The target is AF_0188, a putative sulfur carrier protein from Archaeoglobus fulgidus. The site of interest spans several of its strands and the nearby loops, mixing hydrophobic side chains with charged ones, mostly acidic.

Target sequence: MKQVDCIGLYCPEPVFRARKAMEESEVGEIIEILADDPAAESDIPVLVKKLGQELVEFEKLEDGVLRFVVKIVKEVR

Starting design, a helical minibinder of 78 residues: QPPSRSEIEFMAIVRDIRRTVKLIRVNRRKAEKGDSAALAKIAALERELIALIKELLRRFEGYPEYREGIERLLREVQ

Folding the sequences together gives this model.
């Protein structure tokens, strides 16, 4: 499982890093995204949907950390 | 008013400490779920945390303007 560590980063950086990771990934891969910018709670799910991928898990963890698990189900052009 | 050089350095170390604590807690949760690789990451992160706290104290402990910020941070990382 590939990890995208965005802790300490603010908008728009988490979205850019998550997009890059999804674009670099092959169909079937699983990506974990960690962020603590509150904006990521809405921004990451929007990005996942926009790129046609599957958000398989979302958790709010301690210290304001947001955890997203994304399955790559569609090739990104 | 831009921050001074010492303020920039202080904030950078504090940010690194807070980030390291968050990563320790994420990996503790993974280890509780059976991720054995997370145990090695926790050990490395704990060493890094100790080094960061030592550096923070070494550089800023003697300056009254940072005392409250240091005390607050140390309570946070407990």
């Amino acid at each position: 499982m590939k990890q995208v560590d965005c802790i300490g980063l603010y908008c728009p950086e988490p979205v850019f890093r998550a997009r890059k990771a999804m674009e670099e990934s092959e169909v079937g891969e699983i990506i974990e995204i960690l962020a603590d910018d509150p904006a990521a709670e809405s921004d990451i799910p929007v990005l996942v949907k926009k790129l046609g991928q599957e958000l398989v898990e979302f958790e709010k963890l301690e210290d304001g950390v947001l955890r997203f698990v994304v399955k790559i189900v569609k090739e990104v052009r | 008013q831009p921050p001074s050089r010492s303020e920039i350095e202080f904030m950078a170390i504090v940010r690194d400490i807070r980030r390291t604590v968050k990563l320790i807690r994420v990996n503790r949760r993974k280890a509780e779920k059976g991720d054995s690789a997370a145990l090695a990451k926790i050990a490395a992160l704990e060493r890094e945390l100790i080094a960061l706290i030592k550096e923070l104290l070494r550089r800023f402990e003697g300056y009254p303007e940072y005392r409250e910020g240091i005390e607050r941070l140390l309570r946070e990382v407990q």

All structures and binding outcomes here are computed, not measured. Each mutant is made from the best design so far, the incumbent, and compared with it.

## Mutant 1: positions 22 and 26

Changing K to I at position 22 and V to M at position 26 does essentially nothing for predicted binding. With or without these helix 1 substitutions, the binder cannot be placed reliably on the target, so there are no contacts to compare. The starting design remains the incumbent.

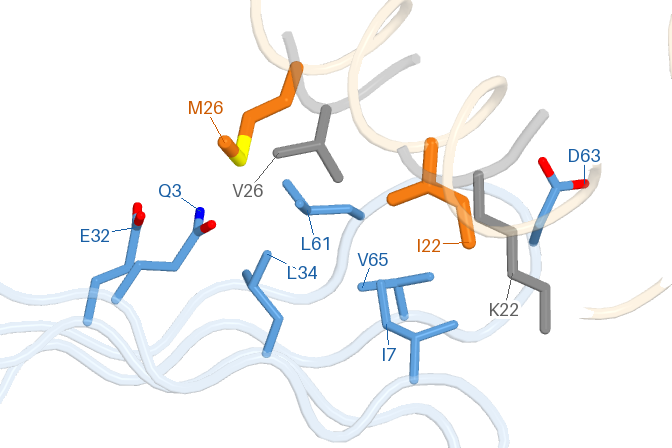
K to I at position 22 and V to M at position 26, with old side chains gray, new ones orange and target residues, including I7, L34 and V65, blue. In every panel, a dashed line is a polar contact in that particular model; the description keeps to bonds found in a majority of the models.

## Mutant 2: position 30

K to E at position 30, in helix 1, is predicted to benefit binding. The binder now has a credible placement, in which E30 rests against target R67 and forms a salt bridge with it. That pairing plausibly outweighs repulsion from the target's nearby E32 and E59. This mutant becomes the incumbent.

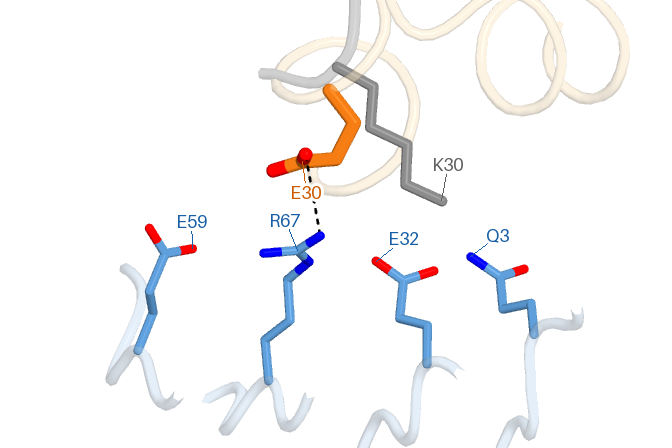
K to E at position 30, with target Q3, E32, E59 and R67.

## Mutant 3: positions 30, 32 and 77

The mutant with E to K at position 30, E to R at position 32 and V to A at position 77 looks, in prediction, neither better nor worse than the incumbent. Position 30 trades its salt bridge to target R67 for one to target E32, suggesting that either charge can find a partner here. Binder positions 32 and 77 make no lasting contact before or after.

Elsewhere, binder R15 gains a hydrogen bond to the backbone of target G8, while binder R19 loses its bonds to target D5 and I7, and binder N27 its bond to target Q3. The incumbent stays.

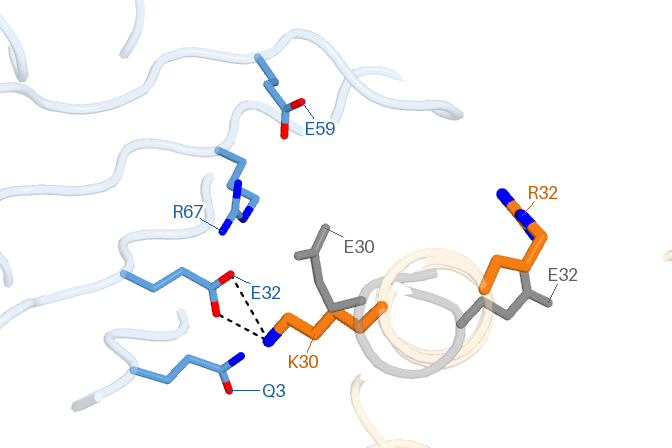
E to K at position 30 and E to R at position 32, with target Q3, E32, E59 and R67.

## Mutant 4: position 37

The computed effect of A to E at position 37 is neutral. In helix 2, A37 has no persistent contact, whereas E37 hydrogen-bonds to the backbone of target M1. A bond to a chain end, which is often mobile, may be worth little. The substitution is not kept.

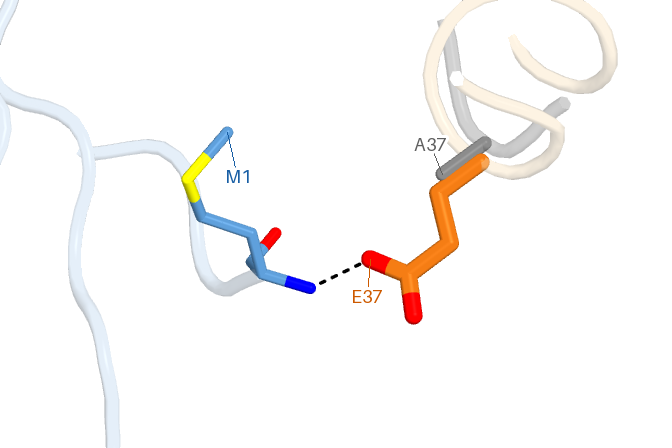
A to E at position 37, with target M1.

## Mutant 5: positions 41 and 69

Introduced into the incumbent, K to R at position 41 and G to E at position 69 produce a large predicted gain in binding. In helix 2, K41 only grazes target Q3, but R41 lies against it and hydrogen-bonds to the backbone of target M1. Arginine's broad, flat tip suits both roles.

Position 69 stays out of contact, though replacing glycine may steady helix 3. Neither substitution is tested alone, and both are carried forward.

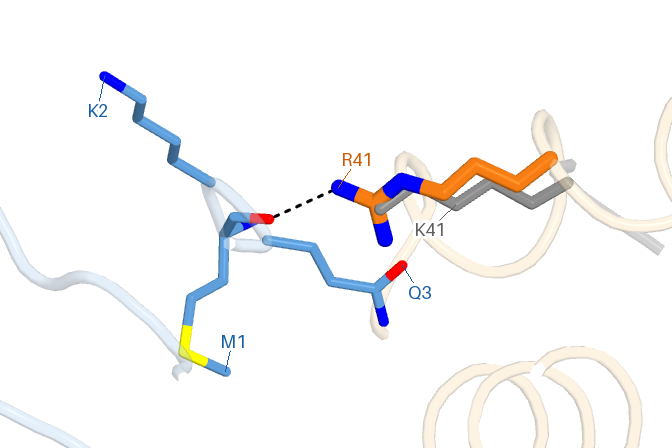
K to R at position 41, with target M1, K2 and Q3.

## Mutant 6: position 37

For A to E at position 37, now made in the new incumbent, predicted binding moves downward. A light touch on target M1 gives way to a hydrogen bond with its backbone, and binder K33 gains a salt bridge to target E59.

These contacts do not explain the loss, but the comparison with mutant 4 shows that a substitution's effect can depend on its background. The incumbent keeps A37.

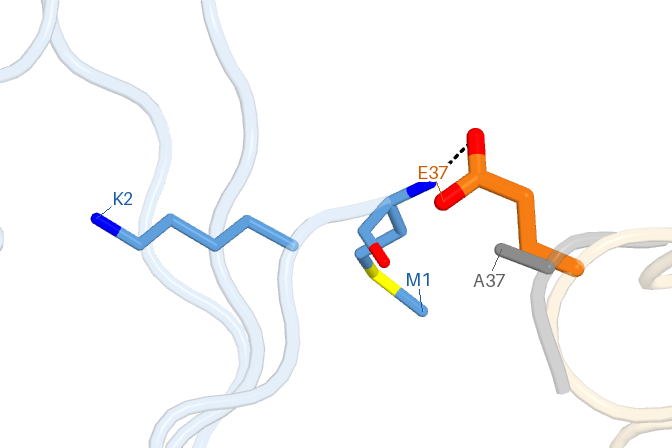
A to E at position 37, with target M1 and K2.

## Mutant 7: positions 22 and 30

Changing K to R at position 22 and E to A at position 30 greatly reduces predicted binding. In the incumbent, K22 lies against target I7, D63 and V65, forms a salt bridge with D36 and hydrogen-bonds to the backbone of D63. Lysine suits this spot, offering a hydrocarbon stem to the hydrophobic residues and a positive tip to the acid.

Alanine at position 30 cannot bridge to target R67, and the mutant has no reliable placement. This pair alone cannot apportion the damage, and both substitutions are dropped.

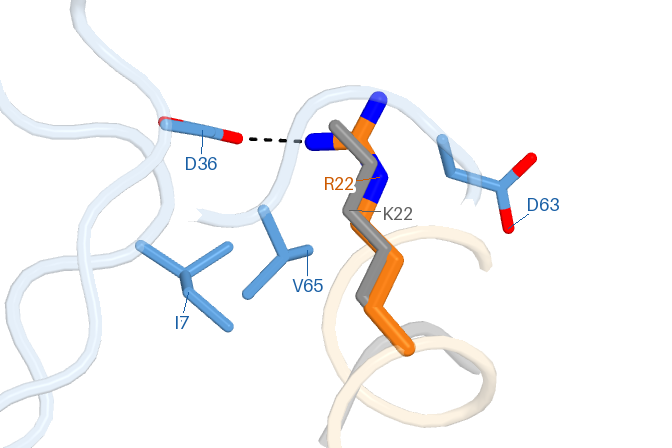
K to R at position 22, with target I7, D36, D63 and V65.

## Mutant 8: positions 19 and 30

Applied together, R to Y at position 19 and E to R at position 30 are predicted to be strongly detrimental. The incumbent's R19, in helix 1, pairs with target D5 and leans on target I7. Tyrosine lacks the charge for that pairing, and R30 would face the like-charged target R67. Either could contribute to the loss of a well-defined complex. The incumbent stands.

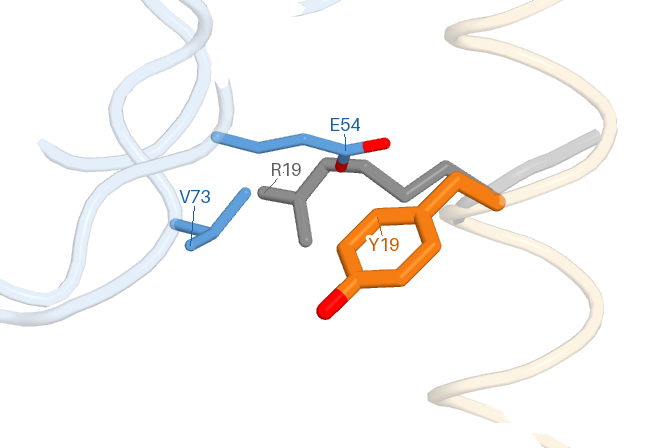
R to Y at position 19, with the old binder overlaid on the new pose and target E54 and V73 drawn.

## Mutant 9: positions 30 and 35

With E to W at position 30 and D to F at position 35, the modelled design looks like a far worse binder. Bulky aromatics replace the partner of target R67 and a loop aspartate that just brushes target M1. No trustworthy placement emerges, so the lost charge pairing is only a possible cause. Neither substitution is kept.

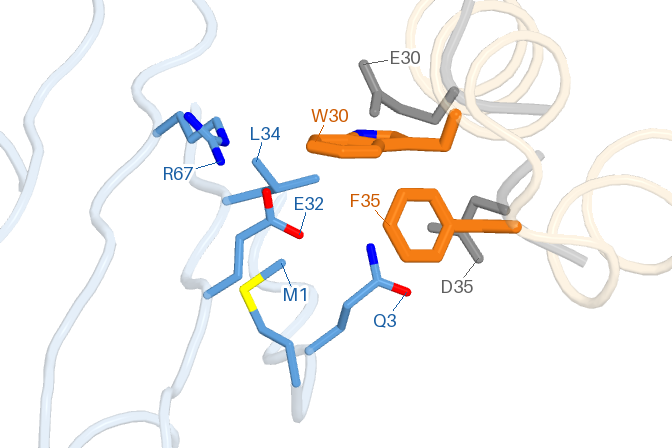
E to W at position 30 and D to F at position 35, with the old binder overlaid on the new pose and target M1, Q3, E32, L34 and R67 drawn.

## Mutant 10: position 30

The effect of E to A at position 30 alone is a reduction in predicted binding. A30 holds no steady contact, so the salt bridge and packing with target R67 disappear. Binder V26 now meets target V65, and binder K33 exchanges repulsion from R67 for a salt bridge to target E59, apparently too little to compensate.

The incumbent keeps E30. Because mutant 7 fares much worse, its arginine at position 22 probably adds harm, at least alongside A30.

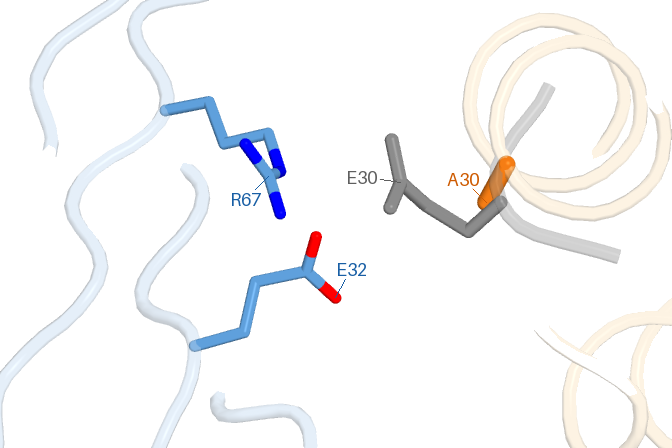
E to A at position 30, with target E32 and R67.

## Mutant 11: positions 13, 37 and 39

Introduced together, I to A at position 13, A to E at position 37 and L to A at position 39 produce a slight gain in computed binding. Where A37 only skims target M1, E37 both nestles against it and hydrogen-bonds to its backbone. Positions 13 and 39 have no stable target contact in either form.

Since E37 alone is harmful in this same incumbent, the gain seems to require one or both alanines, for reasons the contacts leave unclear. All three substitutions are carried forward.

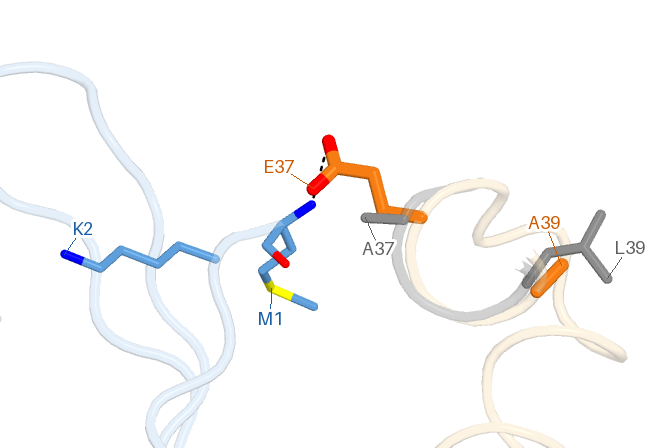
A to E at position 37 and L to A at position 39, with target M1 and K2.

## Mutant 12: position 63

With Y to D at position 63, predicted binding edges slightly downward. This binder loop position does not engage the target as either residue, so the contacts offer no explanation. The incumbent retains Y63.

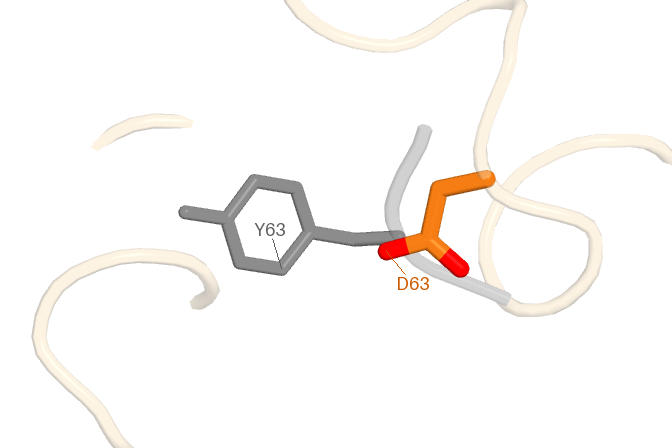
Y to D at position 63, with no target residue near enough to draw.

## Mutant 13: positions 6 and 43

Changing S to R at position 6 and A to E at position 43 improves predicted binding. These positions, in helices 1 and 2, make no lasting target contact before or after, but binder D35 gains a hydrogen bond to the backbone of target M1. The benefit is presumably indirect and cannot be assigned to either substitution. Both enter the incumbent.

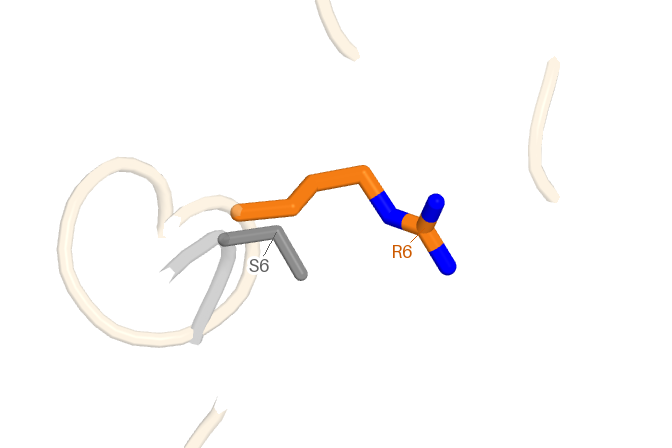
S to R at position 6, with no target residue near enough to draw.

## Mutant 14: positions 17 and 65

I to N at position 17 and E to K at position 65 are together predicted to be slightly detrimental. Neither the old nor the new side chains, in helices 1 and 3, hold on to the target. Asparagine is a poor helix former and might loosen the fold, but the contacts reveal no cause. The incumbent is unchanged.

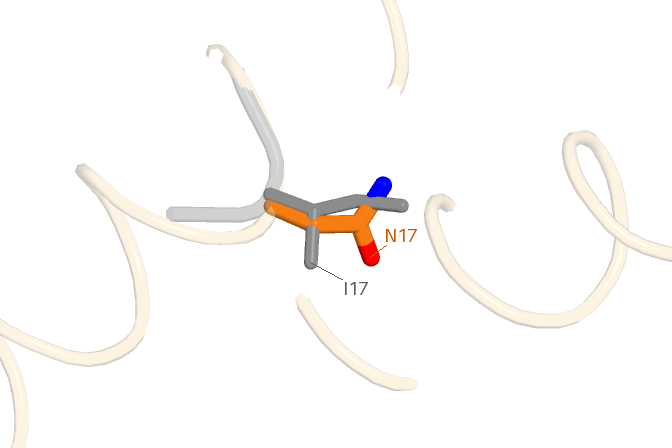
I to N at position 17, with no target residue near enough to draw.

## What the predictions favor

The best design is mutant 13, which has a confidently modelled interface and is predicted to bind far better than the start. It carries the new residues R6, A13, E30, E37, A39, R41, E43 and E69.

Final sequence: QPPSRREIEFMAAVRDIRRTVKLIRVNRREAEKGDSEAAARIEALERELIALIKELLRRFEGYPEYREEIERLLREVQ

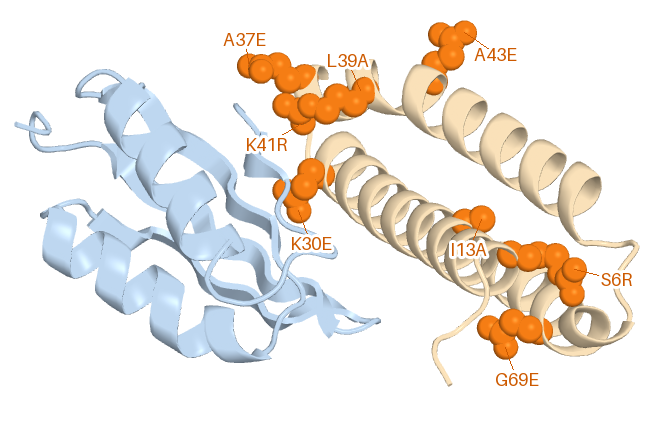
The final complex, with the target pale blue, the binder pale orange and side chains that differ from the start as orange spheres.

The predictions favor a helix 1 that answers the target's acids with positive side chains: binder R19 pairs with target D5, K22 with D36, R25 with D63 and R29 with E59. Between them, the binder's hydrophobic L23 and V26 cover target I7 and L34, and its polar N27 bonds to target Q3. Most of these roles are read from the modelled structure and are not tested singly.

The clearest preference is for glutamate at binder position 30, facing target R67, although lysine is tolerated in one combination. At the target's N-terminus, the favored design offers hydrogen bonds from D35, E37 and R41. Of these, R41 arrives as part of a large gain, while the value of E37 depends on the surrounding sequence.

The predictions argue against alanine at position 30, and against combining the loss of E30 with arginine at position 22, tyrosine at position 19 or phenylalanine at position 35. They favor keeping the charge pairs of helix 1 intact and judging each further substitution in the background where it will be used.